Researcher: The target is an ATP-binding protein from Candidatus Woesearchaeota, or possibly one domain of it: METLHQKSPSKMEIFTAIQVCYELNEDNRKREFAGLIGAMKRLRLTKGIILTYDQEDELKIGGKPVVIKPVWKWLVECSHNQ

The starting binder is a nanobody, numbered sequentially along its chain: QVQLQESGGGLVQAGGSLRVSCAASGRTVDILVSAWFRQAPGKEREFLAAMFGDGRVLYGDSVRGRFTISRDYAKNSVDLQLDGLRPEDTAVYYCAALVRLPDGPPPRVSLYWGQGTQVTVSS

Predicted starting complex, target first:
Amino acid sequence: METLHQKSPSKMEIFTAIQVCYELNEDNRKREFAGLIGAMKRLRLTKGIILTYDQEDELKIGGKPVVIKPVWKWLVECSHNQ
Amino acid sequence: QVQLQESGGGLVQAGGSLRVSCAASGRTVDILVSAWFRQAPGKEREFLAAMFGDGRVLYGDSVRGRFTISRDYAKNSVDLQLDGLRPEDTAVYYCAALVRLPDGPPPRVSLYWGQGTQVTVSS
Repeated sequence: METLHQKSPSKMEIFTAIQVCYELNEDNRKREFAGLIGAMKRLRLTKGIILTYDQEDELKIGGKPVVIKPVWKWLVECSHNQ
Repeated sequence: QVQLQESGGGLVQAGGSLRVSCAASGRTVDILVSAWFRQAPGKEREFLAAMFGDGRVLYGDSVRGRFTISRDYAKNSVDLQLDGLRPEDTAVYYCAALVRLPDGPPPRVSLYWGQGTQVTVSS
């Protein structure tokens, strides 16, 4: 389980929990979501991202937004913030 | 900290090949994802290829089987082989890495970009 540490205009911010998981399936979904939600609670983060090979979704788990996104798409988005 | 350095760019004739390499230096880190992008003048950065930590790869649609990402264990680099080069492939090629830093609980991730290497393809 990892947290994103991005440079920000005002200060160092850790505000998104990140899980890198090649594929979400019936065998690992519960474990991956539980791990992400646990990290979000421990770190008081309000959103989480699961980076995958090609799966894309937007969910709420325990009332908190979780985005499932292909890693290439997320990296493209990050490149625009350079 | 961690620095990424691209190398292998240069001038090549259309139809030619180049190999660009991305080496990480600084602290030993766990690389979760390595990626290659390019940016031509006046264009947005374009995704080319990525490699996950377990070696699985994916490619952007624009490369159409001409580019191959691989790990060079002797150089400790992630390379992109550019074959069948065309003038429209002219761009600065950037590597990026999503790394897990070993410091503190919880482990942190950071996204690093290299400075880029120029690839110029003449007609």

How does it sit?

Modeller: Its framework residues Phe37, Phe47 and Trp113, with Leu98 and Leu111 of CDR3, cover the target helix running through Trp72, Trp74, Leu75 and Ser79. In CDR2, Phe52 meets the target's Tyr22, Tyr53 and Val71, while Leu32 of CDR1 rests on target Val20. CDR3 also reaches target His5 and Leu43. All structures and binding changes here are computed by a model, not measured.

Researcher: Binder Arg108 lies against target His5. Would passing over arginine 108 to threonine mean missing a better binder?

Modeller: No, it is predicted to bind about the same. Threonine still meets His5, so that contact seems to need neither length nor charge. The parent sequence, meaning the best so far, keeps arginine.

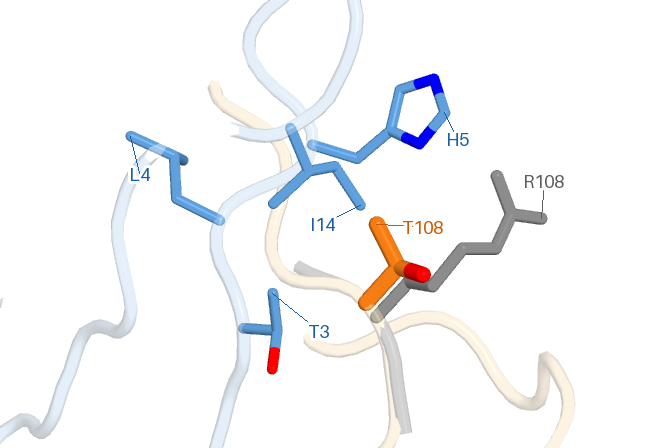
Arginine 108 to threonine near target Leu4, His5 and Ile14, with the old side chain gray, the new one orange and target residues blue. The close-ups each come from a single predicted structure, whose polar contacts are dashed; the description keeps to bonds found in a majority of the models.

Researcher: In CDR2, Arg56 has no steady partner on the target. Is binding worse or better with arginine 56 to histidine?

Modeller: Better, by the prediction. Histidine settles against target Tyr22, probably because a compact ring suits an aromatic neighbour more than a long, mobile chain does. His56 joins the parent sequence.

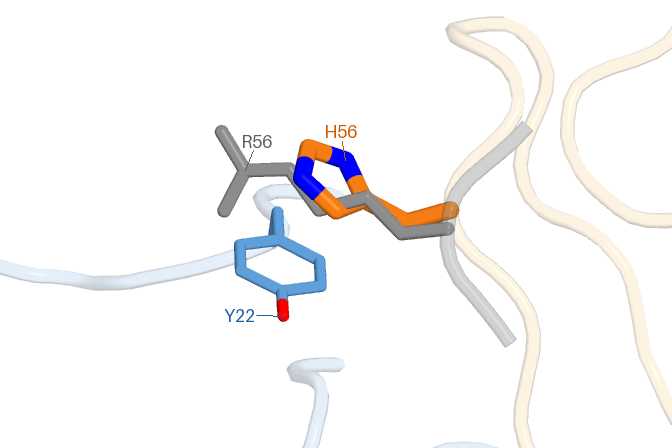
Arginine 56 to histidine beside target Tyr22.

Researcher: Leu111 sits on the target's Trp74, Leu75 and Cys78. Should leucine 111 to phenylalanine count as a gain-of-binding mutation?

Modeller: No, the predicted loss is large. Phenylalanine keeps Leu75 and Cys78 but gives up Trp74, and the binder also loses contacts with target Tyr53, Ser79 and Gln82. The rigid ring probably fits poorly against the helix. Leucine stays.

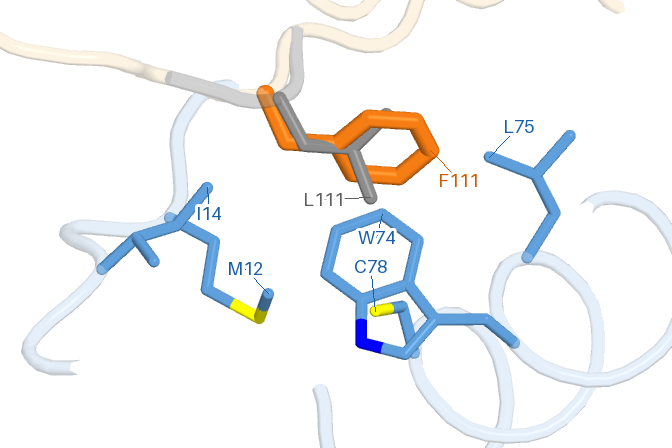
Leucine 111 to phenylalanine near target Trp74, Leu75 and Cys78.

Researcher: Phe52 touches target Val20, Tyr22, Thr52, Tyr53 and Val71. What is the net effect of phenylalanine 52 to tyrosine?

Modeller: A net loss in computed binding. Tyrosine hydrogen-bonds to the backbone of target Thr52, but it leaves Val20, the pose shifts and neighbouring contacts rearrange. The site may have no room for the hydroxyl, so the parent sequence stands.

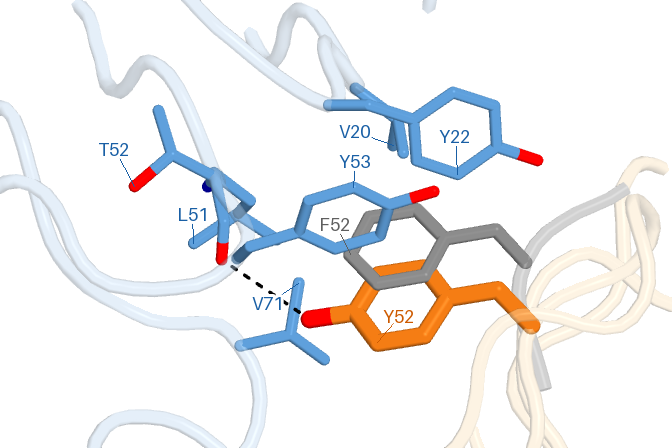
Phenylalanine 52 to tyrosine among target Val20, Tyr22, Thr52, Tyr53 and Val71.

Researcher: In CDR3, Pro106 touches target Leu43, Leu111 is on the helix, and Tyr112 has no lasting contact. After proline 106 to glutamate, leucine 111 to methionine and tyrosine 112 to glutamine, how well does the design bind?

Modeller: Probably less well, according to the model. Glu106 keeps Leu43, Gln112 reaches target Lys11, and binder Arg108 forms a salt bridge with target Glu13. Met111 makes a backbone hydrogen bond with target Met12 and keeps Leu75, but loses Trp74 and Cys78. That lost packing may outweigh the polar gains, though the mutations can't be judged separately. None is kept.

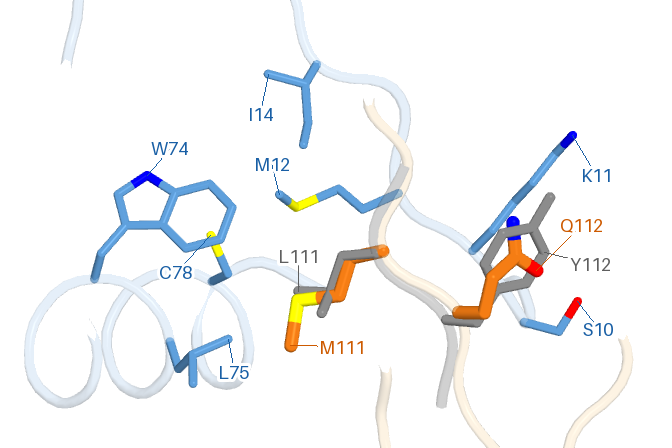
Leucine 111 to methionine and tyrosine 112 to glutamine near target Lys11, Met12, Trp74, Leu75 and Cys78.

Researcher: Back at Phe52, among the target's valines and tyrosines, does phenylalanine 52 to arginine deserve a place in the panel?

Modeller: No, predicted binding declines sharply. The model finds no reliable placement for the binder, so there are no contacts to read. A charge is presumably costly in this largely hydrophobic site. Phenylalanine stays.

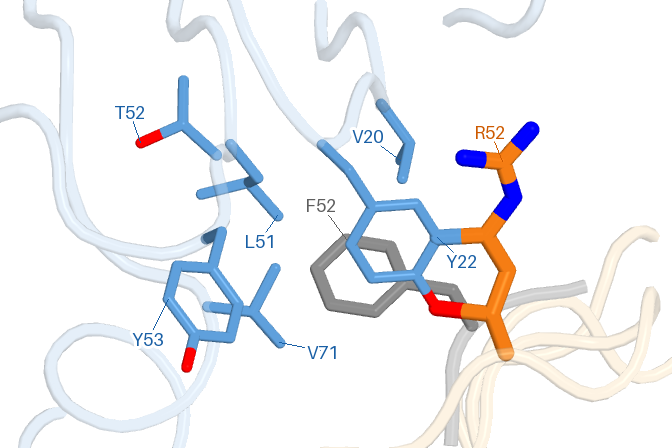
Phenylalanine 52 to arginine, with target Val20, Tyr22, Tyr53 and Val71.

Researcher: Nearby, Leu58 leans on target Tyr53. Is leucine 58 to glutamate better or worse?

Modeller: Worse in the prediction, so it is left out. Glutamate still touches Tyr53 and also reaches target Trp72, so lost contacts don't explain it. A carboxylate may simply be a poor partner for those rings.

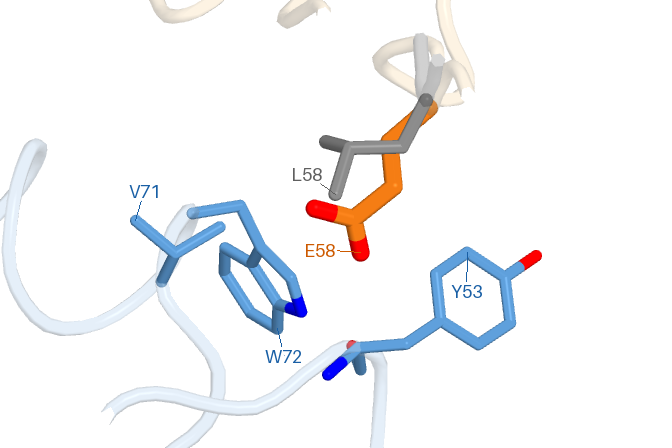
Leucine 58 to glutamate beside target Tyr53 and Trp72.

Researcher: His56, Leu98 and Pro106 contact target Tyr22, Trp74 and Leu43, respectively. Does a design with histidine 56 to leucine, leucine 98 to glutamate and proline 106 to valine gain binding?

Modeller: No, it is expected to lose heavily, and no dependable pose emerges. A charge beside Trp74 is a plausible cause, but this design doesn't isolate it. The parent sequence is unchanged.

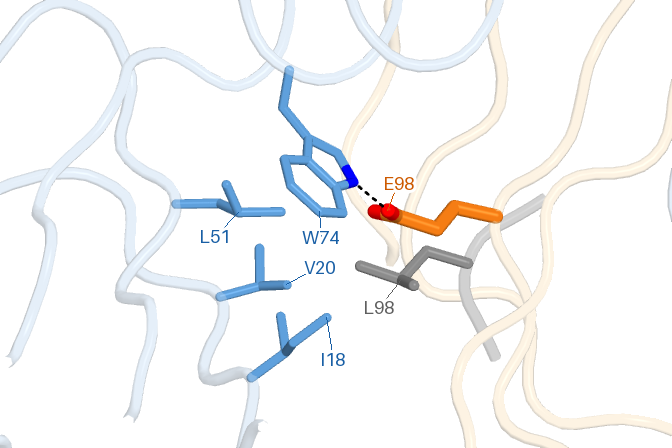
Leucine 98 to glutamate, with target Ile18, Val20, Leu51 and Trp74.

Researcher: What is the net effect of leucine 98 to valine alone, at that same contact with target Trp74?

Modeller: No net effect is predicted. Valine only grazes target Trp74 and Leu75, the pose moves, and binder Trp113 leaves target Gln82. A smaller side chain seems tolerable here if it remains nonpolar, but we keep leucine.

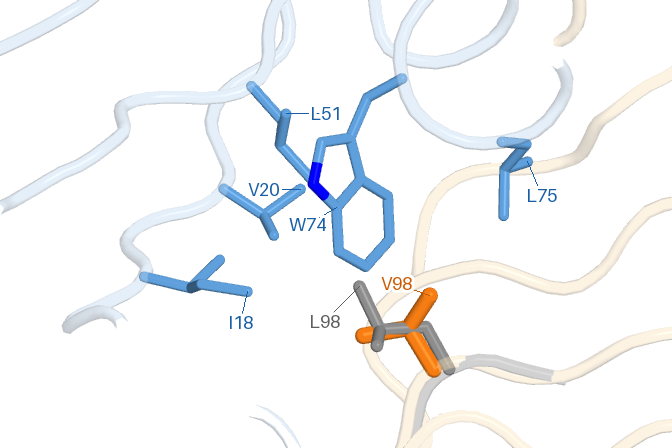
Leucine 98 to valine near target Trp74 and Leu75.

Researcher: And with Pro106 resting on target Leu43, how well does proline 106 to leucine bind?

Modeller: Probably about as well as before, the model says. Leucine makes the same contact, which suggests the proline ring isn't essential. With nothing gained, proline remains.

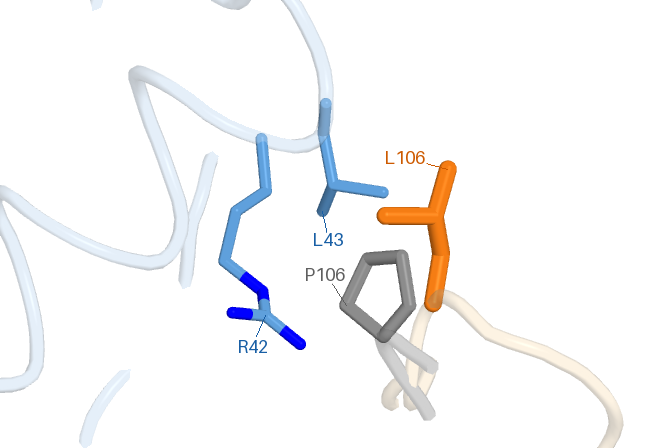
Proline 106 to leucine beside target Arg42 and Leu43.

Researcher: Ala35, in CDR1, just brushes target Leu75. Would I miss a better binder by skipping alanine 35 to lysine?

Modeller: No, computed binding falls steeply, and the binder has no convincing position on the target. Alanine likely occupies a tight space facing the helix, where a long, charged chain would be hard to house. It stays.

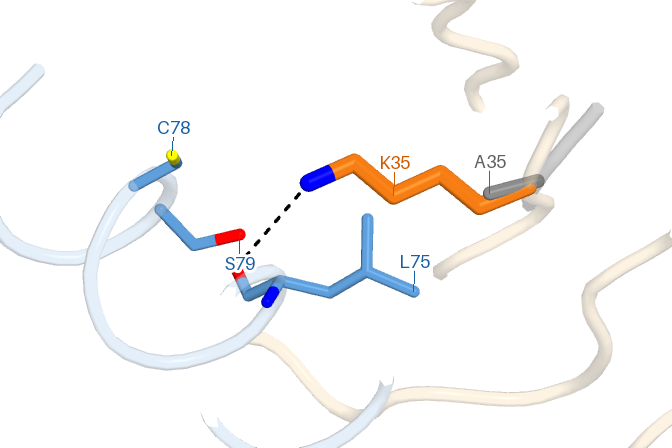
Alanine 35 to lysine, with target Leu75, Cys78 and Ser79.

Researcher: Returning to Phe52 and its site between target Val20, Tyr22 and Val71, is binding worse or better with phenylalanine 52 to tryptophan?

Modeller: It is modelled as worse. Tryptophan hydrogen-bonds to the backbone of target Cys21 but loses target Val20 and Thr52. The pose shifts, bringing CDR3 against target Leu4 and Gln6. As with tyrosine, a new hydrogen bond apparently can't make up for a poorer fit. We keep phenylalanine.

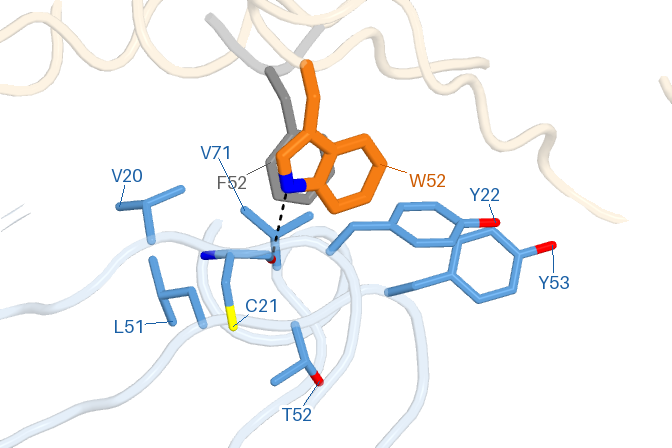
Phenylalanine 52 to tryptophan among target Val20, Cys21, Tyr22, Tyr53 and Val71.

Researcher: Next to Phe52, Asp54 skims target Tyr22, while Leu98 lies on target Trp74. Do phenylalanine 52 to isoleucine, aspartate 54 to glutamate and leucine 98 to phenylalanine together gain binding?

Modeller: No, they bring a large predicted loss, with no trustworthy pose. Removing the ring at 52 would fit that position's sensitivity, but the other mutations could contribute. None carries forward.

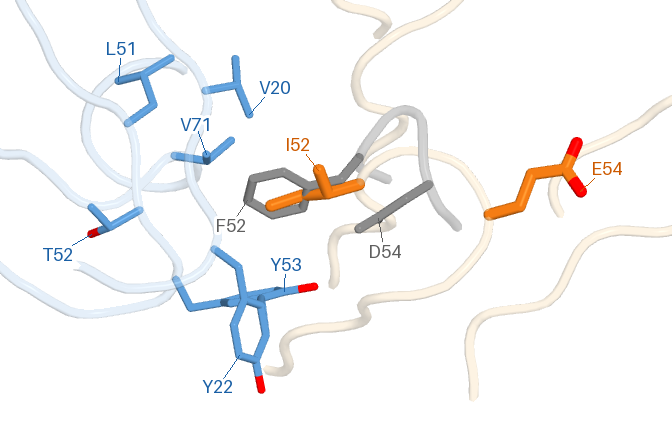
Phenylalanine 52 to isoleucine and aspartate 54 to glutamate, with target Val20, Tyr22, Tyr53 and Val71.

Researcher: In the parent sequence, Val109 of CDR3 touches target Ile18. What is the net effect of valine 109 to tyrosine?

Modeller: A net gain in predicted binding. Tyrosine lies across target Ile14, Ala17 and Ile18, pairs backbone to backbone with Ile14, and hydrogen-bonds to the backbone of Ile18. Binder Leu98 now reaches Ile18 too, and Pro107 meets target Glu13 and Phe15. The ring likely covers hydrophobic surface that valine couldn't span, helping to seat the loop. Tyr109 enters the parent sequence.

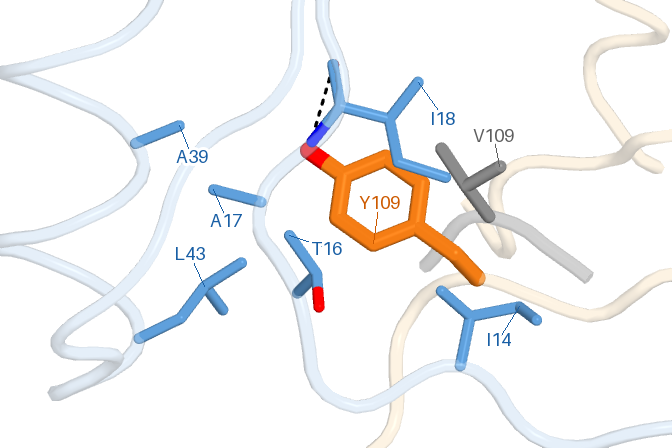
Valine 109 to tyrosine beside target Ile14, Ala17 and Ile18.

Researcher: Tyr109 holds those contacts, while Asp54 and Val57 lightly touch target Tyr22 and Tyr53, respectively. How does a design with aspartate 54 to glutamine, valine 57 to isoleucine and tyrosine 109 to glutamate bind?

Modeller: Probably far less well, as the model cannot place it with confidence. Trading the ring for a charge beside the target's isoleucines is the likeliest cause, though it isn't isolated. The parent sequence stands.

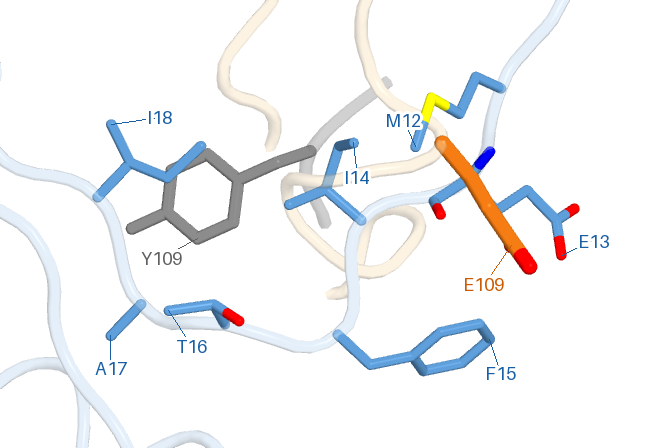
Tyrosine 109 to glutamate, laid onto the parent sequence's pose, near target Ile14, Ala17 and Ile18.

Researcher: Leu32 rests on target Val20. Is leucine 32 to tyrosine worth a place in the panel?

Modeller: No, predicted binding declines. Tyrosine touches the same Val20, so the contacts offer no clear explanation. Its extra bulk finds no new partner, and leucine stays.

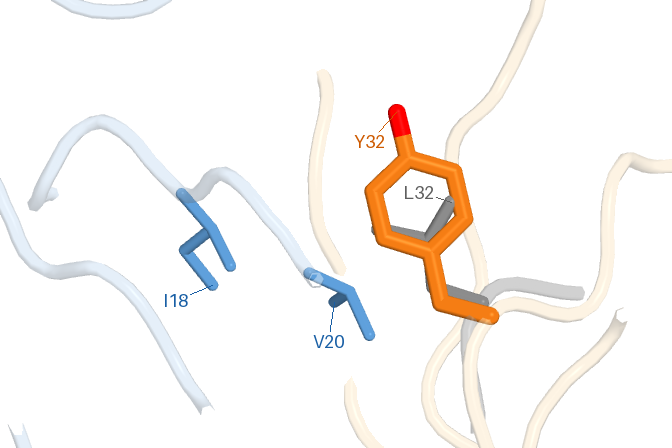
Leucine 32 to tyrosine near target Ile18 and Val20.

Researcher: Leu98 now contacts both Ile18 and Trp74 of the target. Is leucine 98 to glutamate, by itself, worse or better?

Modeller: Far worse in the model. Glutamate keeps Ile18 and hydrogen-bonds to Trp74, but that probably can't repay stripping water from a charge in such oily surroundings. This fits valine being tolerated, and leucine is retained.

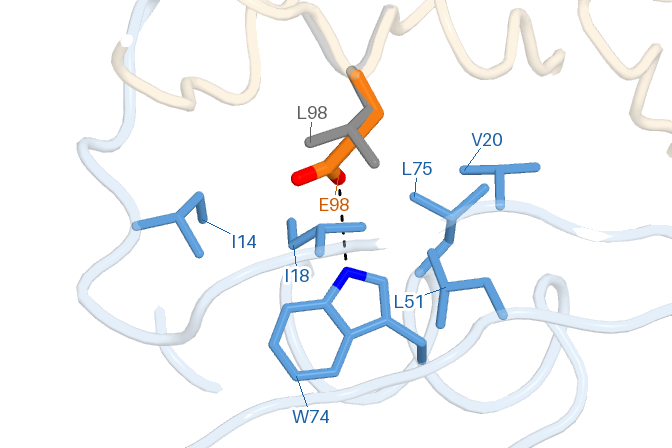
Leucine 98 to glutamate among target Ile18, Val20, Trp74 and Leu75.

Researcher: In CDR3, Leu101 and Pro102 have no stable target contacts, and Arg108 now lies on target Leu43. Do leucine 101 to proline, proline 102 to arginine and arginine 108 to lysine together gain binding?

Modeller: Yes, a gain is predicted, and all are kept. Pro101 and binder Pro107 now meet Leu43, while Lys108 takes over from Pro107 against target Glu13 and Phe15. Arg102 finds no steady partner. The loop may sit better with prolines on a leucine and lysine near an acid, but no single mutation can take the credit.

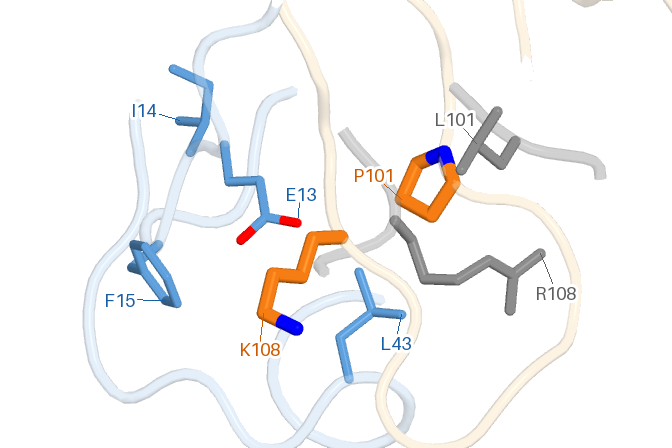
Arginine 108 to lysine and leucine 101 to proline near target Glu13, Phe15 and Leu43.

Researcher: Which design is best overall?

Modeller: That one, carrying His56, Pro101, Arg102, Lys108 and Tyr109. It is predicted to bind far better than the start, with a confidently modelled interface.

Its sequence is: QVQLQESGGGLVQAGGSLRVSCAASGRTVDILVSAWFRQAPGKEREFLAAMFGDGHVLYGDSVRGRFTISRDYAKNSVDLQLDGLRPEDTAVYYCAALVRPRDGPPPKYSLYWGQGTQVTVSS

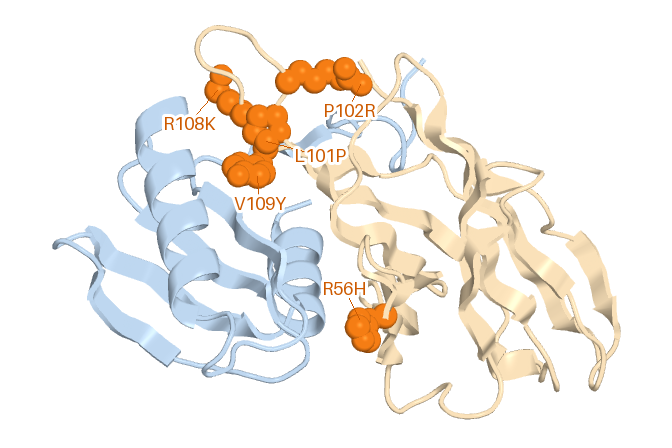
The whole final complex, with the target pale blue, the binder pale orange and side chains that differ from the start as orange spheres.

Researcher: So what does this target want from a binder?

Modeller: The predictions favor closely fitted hydrophobic packing. Against the target helix, that means binder Phe37, Phe47 and Trp113, which were never varied, plus leucine at 111, a small residue at 35, and leucine or valine at 98. Around target Val20, Tyr22 and Tyr53, they favor phenylalanine at 52, histidine at 56, and leucine at 32 and 58.

In CDR3, they favor tyrosine at 109 across target Ile14 to Ile18. Binder residues 109, 111 and 113 also make backbone hydrogen bonds with target Ile14, Met12 and Ser10, much like paired strands. Pro101, Arg102 and Lys108 are supported only as a set, while 106 and 108 each tolerate some change.

The predictions argue against the charges tried at 35, 52, 58 and 98, against larger side chains at 32, 52 and 111, and against trading a snug nonpolar fit for a hydrogen bond.